A lone phenylalanine stands out on this target: the surface around it is mostly leucine, isoleucine and charged side chains, and nothing else at the site is aromatic. It belongs to a BAG domain-containing protein from Candidatus Bathyarchaeota archaeon, possibly just one domain of it. The binder is a minibinder that lays two helices along the target's helices. Every structure and every outcome below was computed from models of the two chains together; none was measured.

Target sequence: MQDELEQGRKEDSGRIEQTIECAEELSKMVQSLNTALSRGDFEELREILRKVKKRILELENYLNMID

Starting binder: GIKKLVEESLSLLDEIKDSINKIIKLLAKHKKKRPDDPPGGDKGIKDFIKEVAKLIDKIAKATDKLIIVLKKMEEEAEKEEKESKQ

In silico complex, binder last:
Amino acid sequence: MQDELEQGRKEDSGRIEQTIECAEELSKMVQSLNTALSRGDFEELREILRKVKKRILELENYLNMID
Amino acid sequence: GIKKLVEESLSLLDEIKDSINKIIKLLAKHKKKRPDDPPGGDKGIKDFIKEVAKLIDKIAKATDKLIIVLKKMEEEAEKEEKESKQ
């Protein structure tokens, strides 16, 4: 009986951990923005920005599931 | 509590989105310029690069803050679980 309530809390903790992992990947992609800028590769910069926007949508989804 | 930390996290994501949209607008402006810049050399390119670098720095700082807030949220979730067992 208590296991079902604790499983619900484990699911929230797992979502927070997934959100942290996603945010850490976002941080790596943001560092890639600096690299692209220093190289003057504006097409790469645009592509990385597109991927960052997708990652932000994933983060928003994870955050909206934490309740 | 956790709700406040979720709200703070979402606000940081909005800041990052705003900065990204500004970079995209700057990239669109830069692309519209002719390949032959007017006399005055690369001043426009240097200002563009400085402004983009500033926005990337804002994104990096907001991302670092986001990770801190998410780790606090993890700690709060663990604390609330511990207190509910007491």
């Amino acid at each position: 009986m208590q296991d079902e309530l604790e499983q619900g809390r484990k699911e929230d903790s797992g979502r927070i951990e997934q959100t942290i992992e996603c945010a850490e990947e976002l941080s790596k992609m943001v560092q890639s923005l600096n690299t692209a800028l220093s190289r003057g590769d504006f097409e790469e910069l645009r592509e990385i920005l597109r991927k960052v926007k997708k990652r932000i949508l994933e983060l928003e989804n994870y955050l909206n599931m934490i309740d | 509590g956790i709700k406040k930390l979720v709200e703070e996290s979402l606000s940081l994501l909005d800041e990052i989105k705003d900065s990204i949209n500004k970079i995209i607008k700057l990239l669109a402006k830069h692309k519209k310029k002719r390949p032959d810049d007017p006399p005055g050399g690369d001043k426009g390119i240097k200002d563009f690069i400085k402004e983009v670098a500033k926005l990337i720095d804002k994104i990096a700082k907001a991302t670092d803050k986001l990770i801190i807030v998410l780790k606090k949220m993890e700690e709060e979730a663990e604390k609330e679980e511990k207190e509910s067992k007491q």

The phenylalanine is the target's F42. In the starting model, the binder's L27 and H30 on helix 1 and F48 on helix 2 all rested against it. From there helix 1 ran past the target's L49, I56 and E60 to L63 and I66, while helix 2 passed L37, L33, V30, A23 and I20 on its way to R9. This starting binder was the first working design.

The first mutant carried K17L + K71S, one swap on each binder helix. It ranked lower than the working design, which stayed in place. K17 had lain against the target's I56 and paired its charge with E60, while K71 only grazed I20 and E24. The mutant's placement was too uncertain to read new contacts. Leucine cannot pair with E60, which may be part of the cost.

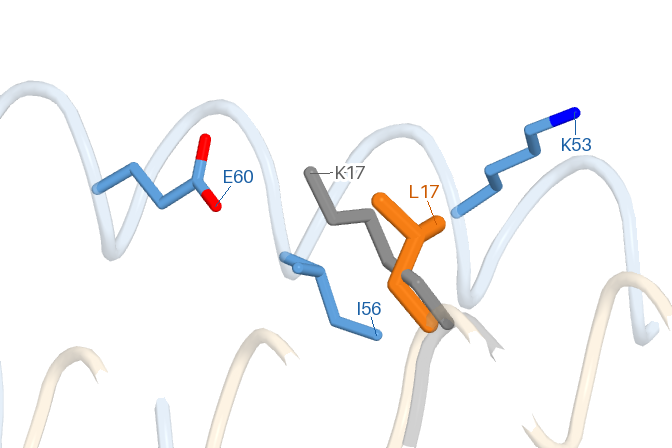
Close-up of K17L, with the old side chain gray, the new one orange and the target's K53, I56 and E60 blue. The close-ups each come from a single predicted structure, whose polar contacts are dashed; the text goes by what most predictions agree on, which may be fewer bonds.

Next came L13S + L70N, again one swap per helix. The calculation disfavored the pair, so neither was kept. L13 had covered the target's I56, L59 and E60, and L70 had covered T19 and I20. The model could not place this mutant reliably either. Both swaps put a smaller, polar side chain where leucine had met greasy neighbors, a likely reason for the drop.

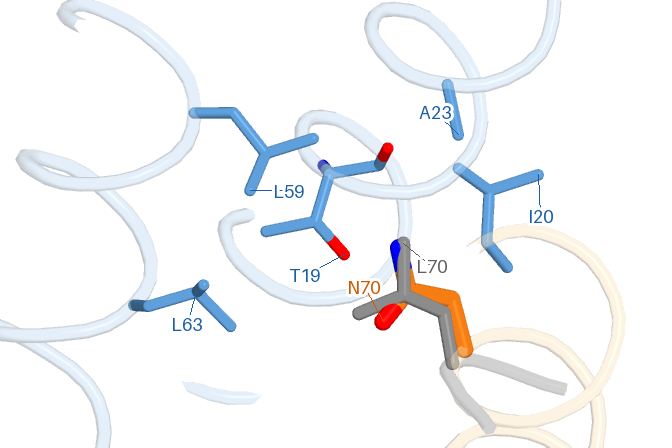
Close-up of L70N, with the target's T19, I20, A23, L59 and L63.

The third mutant combined H30D + A60L + L70R. Its predicted affinity was lower, and the working design stood. H30 had rested on the target's F42, L70 on T19 and I20, and A60 had just reached V30. Once more the new contacts could not be trusted. Charged side chains facing F42 and I20 probably fit poorly, but the three swaps cannot be separated.

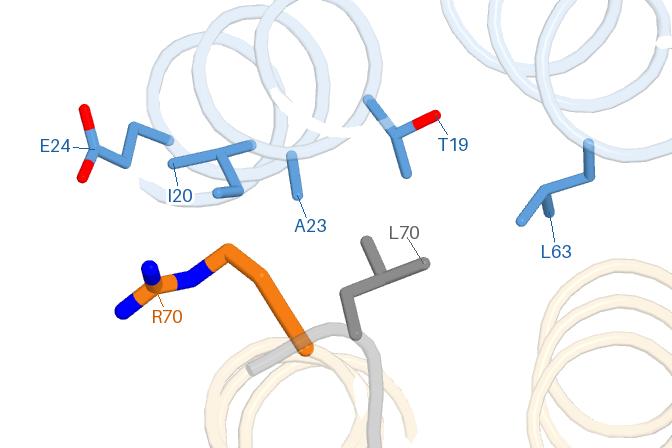
Close-up of L70R, with the target's T19, I20, A23, E24 and L63.

K31Q + A77N followed, the first on helix 1 and the second near the end of helix 2. This mutant ranked higher and became the working design. K31 had hovered near the target's R46, and Q31 now hydrogen-bonded to it. A77 had grazed I16, and N77 rested firmly against it. Replacing lysine with a neutral side chain removes a like charge beside R46, which plausibly helped.

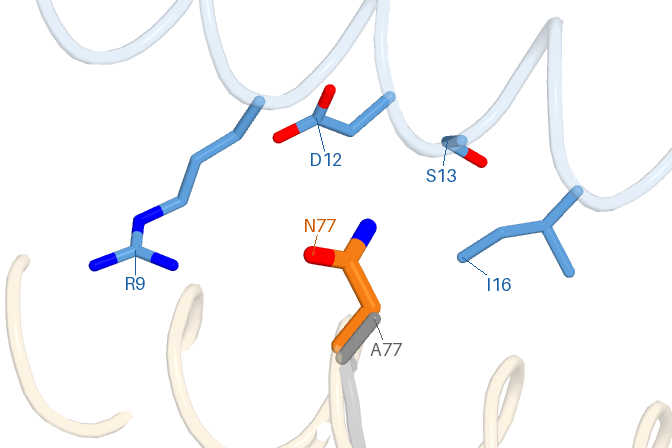
Close-up of A77N, with the target's R9, D12, S13 and I16.

On that design, I24L + S84L + K85N changed one residue of helix 1 and two at the tail of helix 2. The trio was predicted to be beneficial, and all three swaps were carried forward. I24 had loosely touched the target's R46, L49 and K53; L24 settled on L49. S84 had grazed R9, whereas L84 lay against L5 and R9. N85, like K85 before it, only skimmed E6. Leucine's larger greasy surface beside L5 may explain some of the gain.

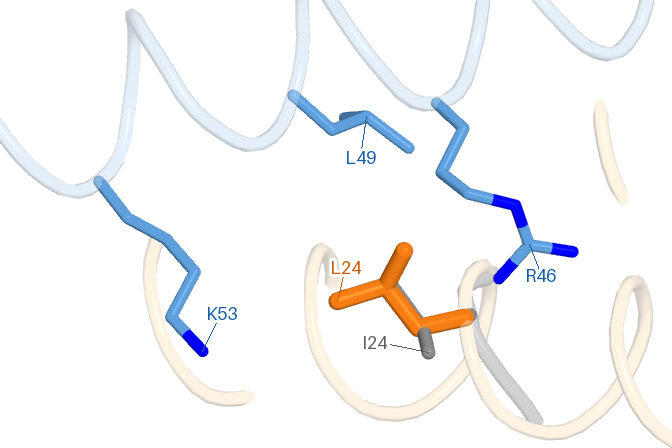
Close-up of I24L, with the target's R46, L49 and K53.

A53M + I56P + A60I then altered the middle of helix 2. The mutant ranked far lower, and the working design was unchanged. M53 touched the target's L37 as lightly as A53 had, and I60 gained a fuller contact with V30. P56, however, kept L33 and lost L37. Proline tends to disrupt helices, so it is the natural suspect, though the swaps were not tested apart.

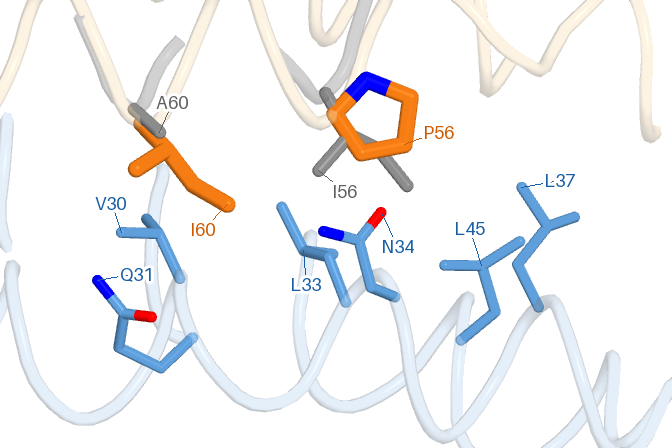
Close-up of I56P and A60I, with the target's V30, Q31, L33, N34, L37 and L45.

Q31R + I56M revisited two positions. It was predicted to be deleterious, and the working design kept Q31 and I56. M56 held the target's L33 and L37 and added N34, so contact there did not shrink. R31 lost the hydrogen bond to R46 and found no lasting partner. Two positive charges repel, which may be why arginine failed to settle beside R46.

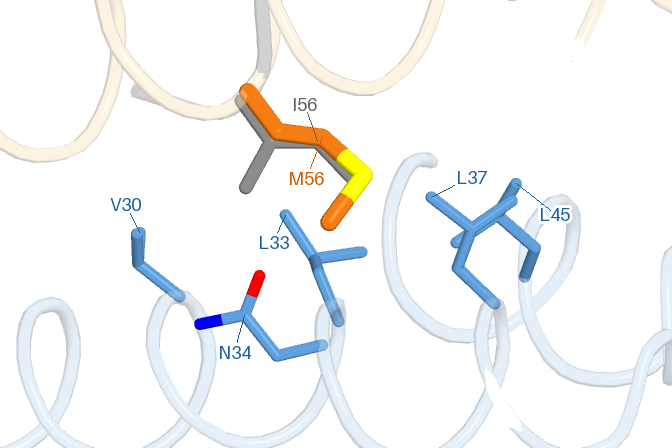
Close-up of I56M, with the target's V30, L33, N34, L37 and L45.

V6K + E81I paired a swap near the start of helix 1 with one late in helix 2. The calculation favored it by a large margin, and both swaps joined the working design. V6 had rested on the target's L63 and I66; the side chain of K6 instead hydrogen-bonded to their backbone. E81 had lain against R9, and I81 covered both R9 and K10. Elsewhere, K71 now touched I20, N77 touched R9, and the backbone of L84 hydrogen-bonded to Q2, though L84 left R9. Lysine's ability to bond with the backbone probably contributed, but the two swaps' shares are unknown.

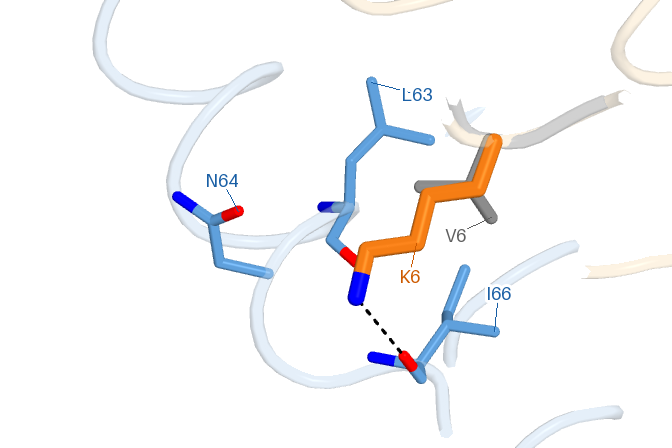
Close-up of V6K, with the target's L63, N64 and I66.

T63V + I67Y sat one turn apart on helix 2. This mutant ranked lower, so T63 and I67 remained. V63 kept the threonine's contacts with the target's L26 and S27. Y67 held E24 but exchanged A23 for I20. K71 lost its contact with I20, and N77 its contact with R9. These shifts do not show which swap was at fault.

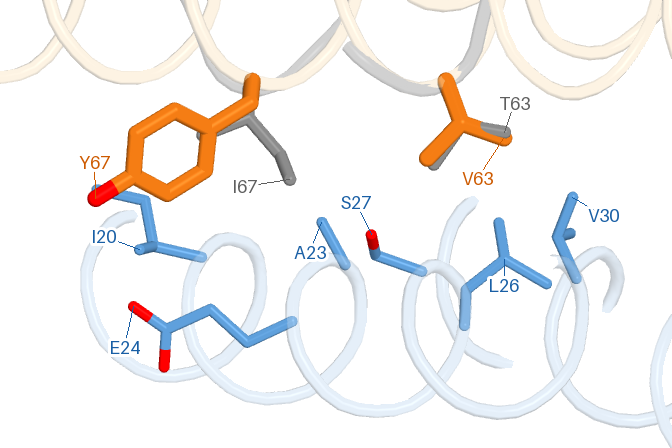
Close-up of T63V and I67Y, with the target's I20, A23, E24, L26, S27 and V30.

K17F + L70N brought back two familiar positions, one per helix. Predicted affinity was lower, and the working design was kept. F17 gave up I56 and the salt bridge to the target's E60, resting on K53 instead. N70 stayed on T19 but lost I20. Binder residues L13, N21 and L66 gained contacts with L63, K53 and A23, without rescuing the mutant. Asparagine is smaller and more polar than leucine, a poor match for I20.

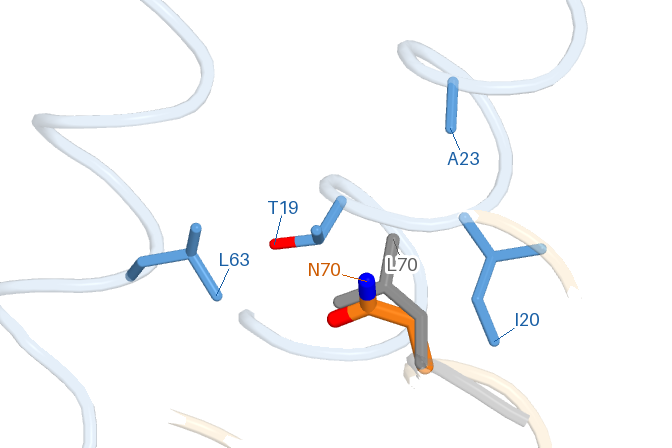
Close-up of L70N, with the target's T19, I20, A23 and L63.

L10P + L70M + K71R came next. It was strongly disfavored by the calculation, and nothing was carried forward. M70 kept the target's T19 and I20 and added A23 and L63; R71 kept the salt bridge to E24 but lost I20. P10 lost its hold on both E60 and L63. A proline within helix 1 may well have disturbed it, but this trial cannot isolate that swap.

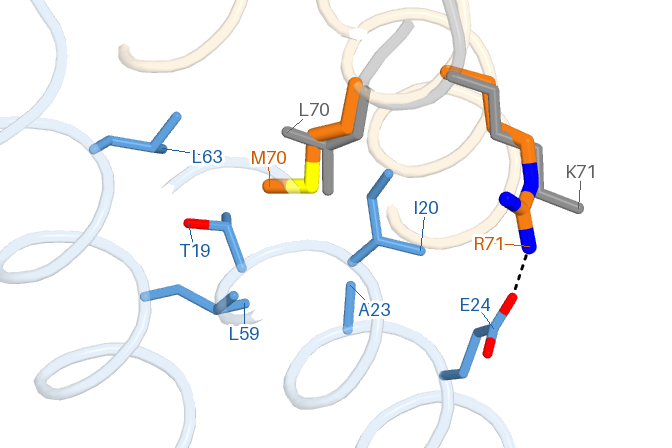
Close-up of L70M and K71R, with the target's T19, I20, A23, E24, L59 and L63.

I67Y + E74L tested tyrosine again with a new companion. The result was predicted to be neutral, so the working design did not change. Y67 touched the target's I20 and E24 and hydrogen-bonded to E24, though it lost A23. L74 kept I16 and I20 and added S13 and E17. K71 and N77 again lost their contacts with I20 and R9, which may have offset those gains.

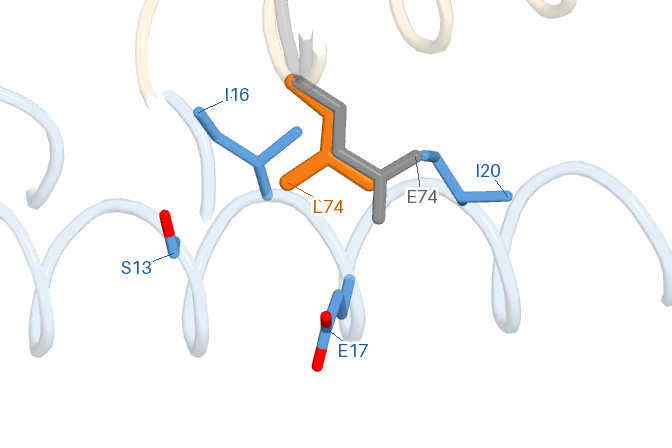
Close-up of E74L, with the target's S13, I16, E17 and I20.

I23M + I59K + I81V changed three isoleucines. The mutant ranked far lower, leaving the working design as it was. M23 still lay on the target's L49, and K59 still lay on V30. V81 kept R9 but lost K10, while K17 lost I56 and N77 lost R9. A charged lysine against greasy V30 is a plausible cost, though all three swaps remain under suspicion.

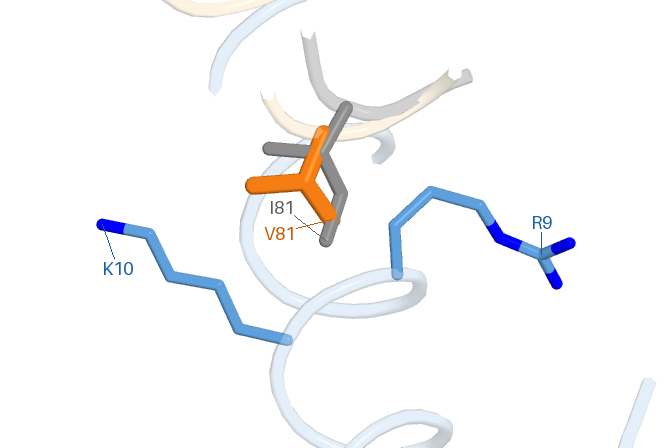
Close-up of I81V, with the target's R9 and K10.

K17F + I45E combined a swap in helix 1 with one at the start of helix 2. The calculation put it level with the working design, which was retained. F17 lost the salt bridge to the target's E60 but kept I56 and added K53. E45 brushed F42, where I45 had no lasting contact. N21 gained a hydrogen bond to K53, and I49 reached F42. The new contacts may have compensated for the lost charge pair.

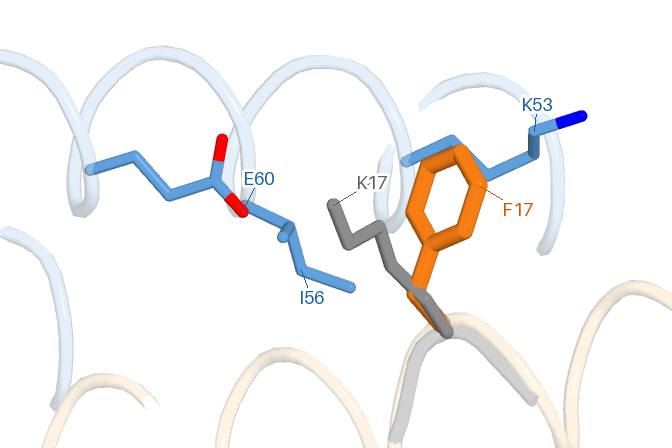
Close-up of K17F, with the target's K53, I56 and E60.

I23N + K71G touched both helices. It was predicted to be deleterious, so I23 and K71 stayed. N23 remained against the target's L49, but G71 lost the salt bridge to E24 and merely skimmed I20. L13, N21 and L24 gained contacts with L63, K53 and R46, while K17 lost I56 and N77 lost R9. Glycine has no side chain to pair with E24, a probable part of the loss.

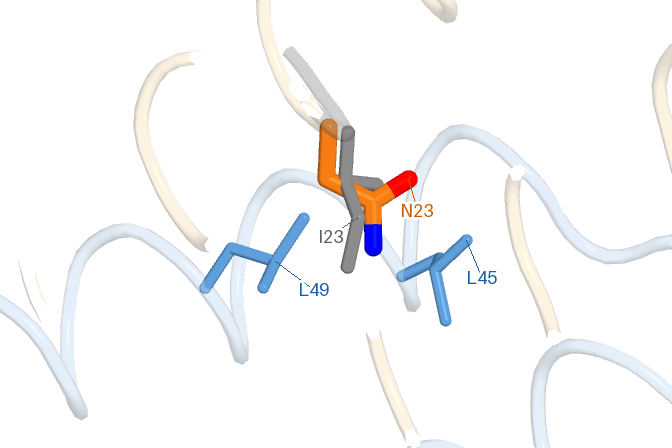
Close-up of I23N, with the target's L45 and L49.

I2K + A60L + I67F spread three swaps over both helices. Overall it was predicted to be neutral and did not displace the working design. K2 formed a salt bridge with the target's D12 and hydrogen-bonded to the backbone of D67, but also sat near the like-charged R9. L60 gained V30 and Q31, and F67 kept A23 and E24 while adding S27. T63 lost L26, and K71 and E74 lost I20. The charge clash with R9 may have offset some of K2's gains.

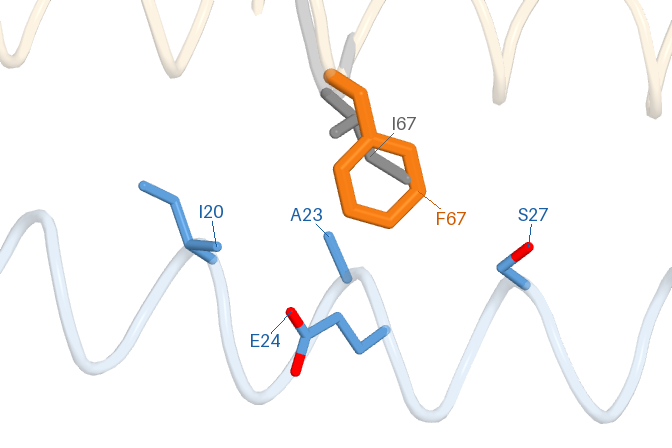
Close-up of I67F, with the target's I20, A23, E24 and S27.

The best design is therefore the start plus K31Q, A77N, I24L, S84L, K85N, V6K and E81I. It ranks far higher than the start, and its modelled interface is confident.

Final binder: GIKKLKEESLSLLDEIKDSINKILKLLAKHQKKRPDDPPGGDKGIKDFIKEVAKLIDKIAKATDKLIIVLKKMEEENEKEIKELNQ

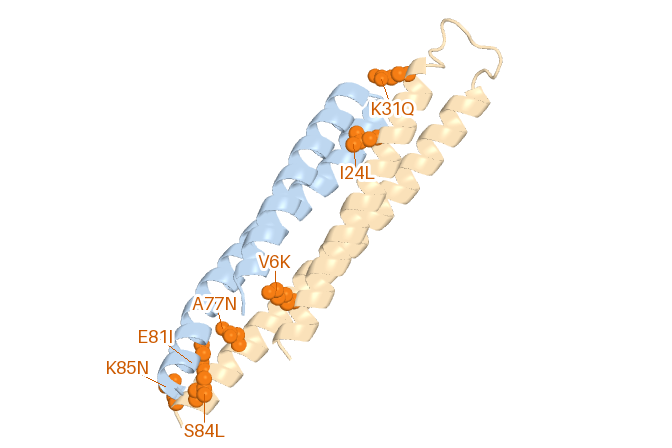
The whole final complex, target pale blue and binder pale orange, with the side chains that differ from the start as orange spheres.

What does this target want from a binder? The predictions favor two greasy stripes. On helix 1, L10, L13, I20, I23 and L27 cover the target from L63 to F42; on helix 2, F48, I49, V52, I56, I59, I67 and L70 continue from F42 to I20. Leucine looks best at position 70: asparagine, arginine and methionine all came with lower rankings, though never alone. Position 67 is more forgiving, since tyrosine and phenylalanine each appeared in a neutral mutant, but neither brought a gain.

Polar side chains pay where they have a partner. The predictions favor a neutral glutamine at 31, facing R46, and a lysine at 6, reaching the backbone of L63 and I66. Lysine at 71 pairs with E24, and every mutant that replaced it ranked lower, always with other swaps present. The salt bridge from K17 to E60 seems useful but not essential, as K17F was once part of a neutral pair. Near R9, the favored set is N77, E80, I81 and L84, with L84 also covering L5.

The predictions advise against proline inside either helix, a positive charge at 31, and polar or charged replacements along the greasy stripes. Most of these warnings come from combined swaps, so they are best treated as strong hints, to be tested one change at a time.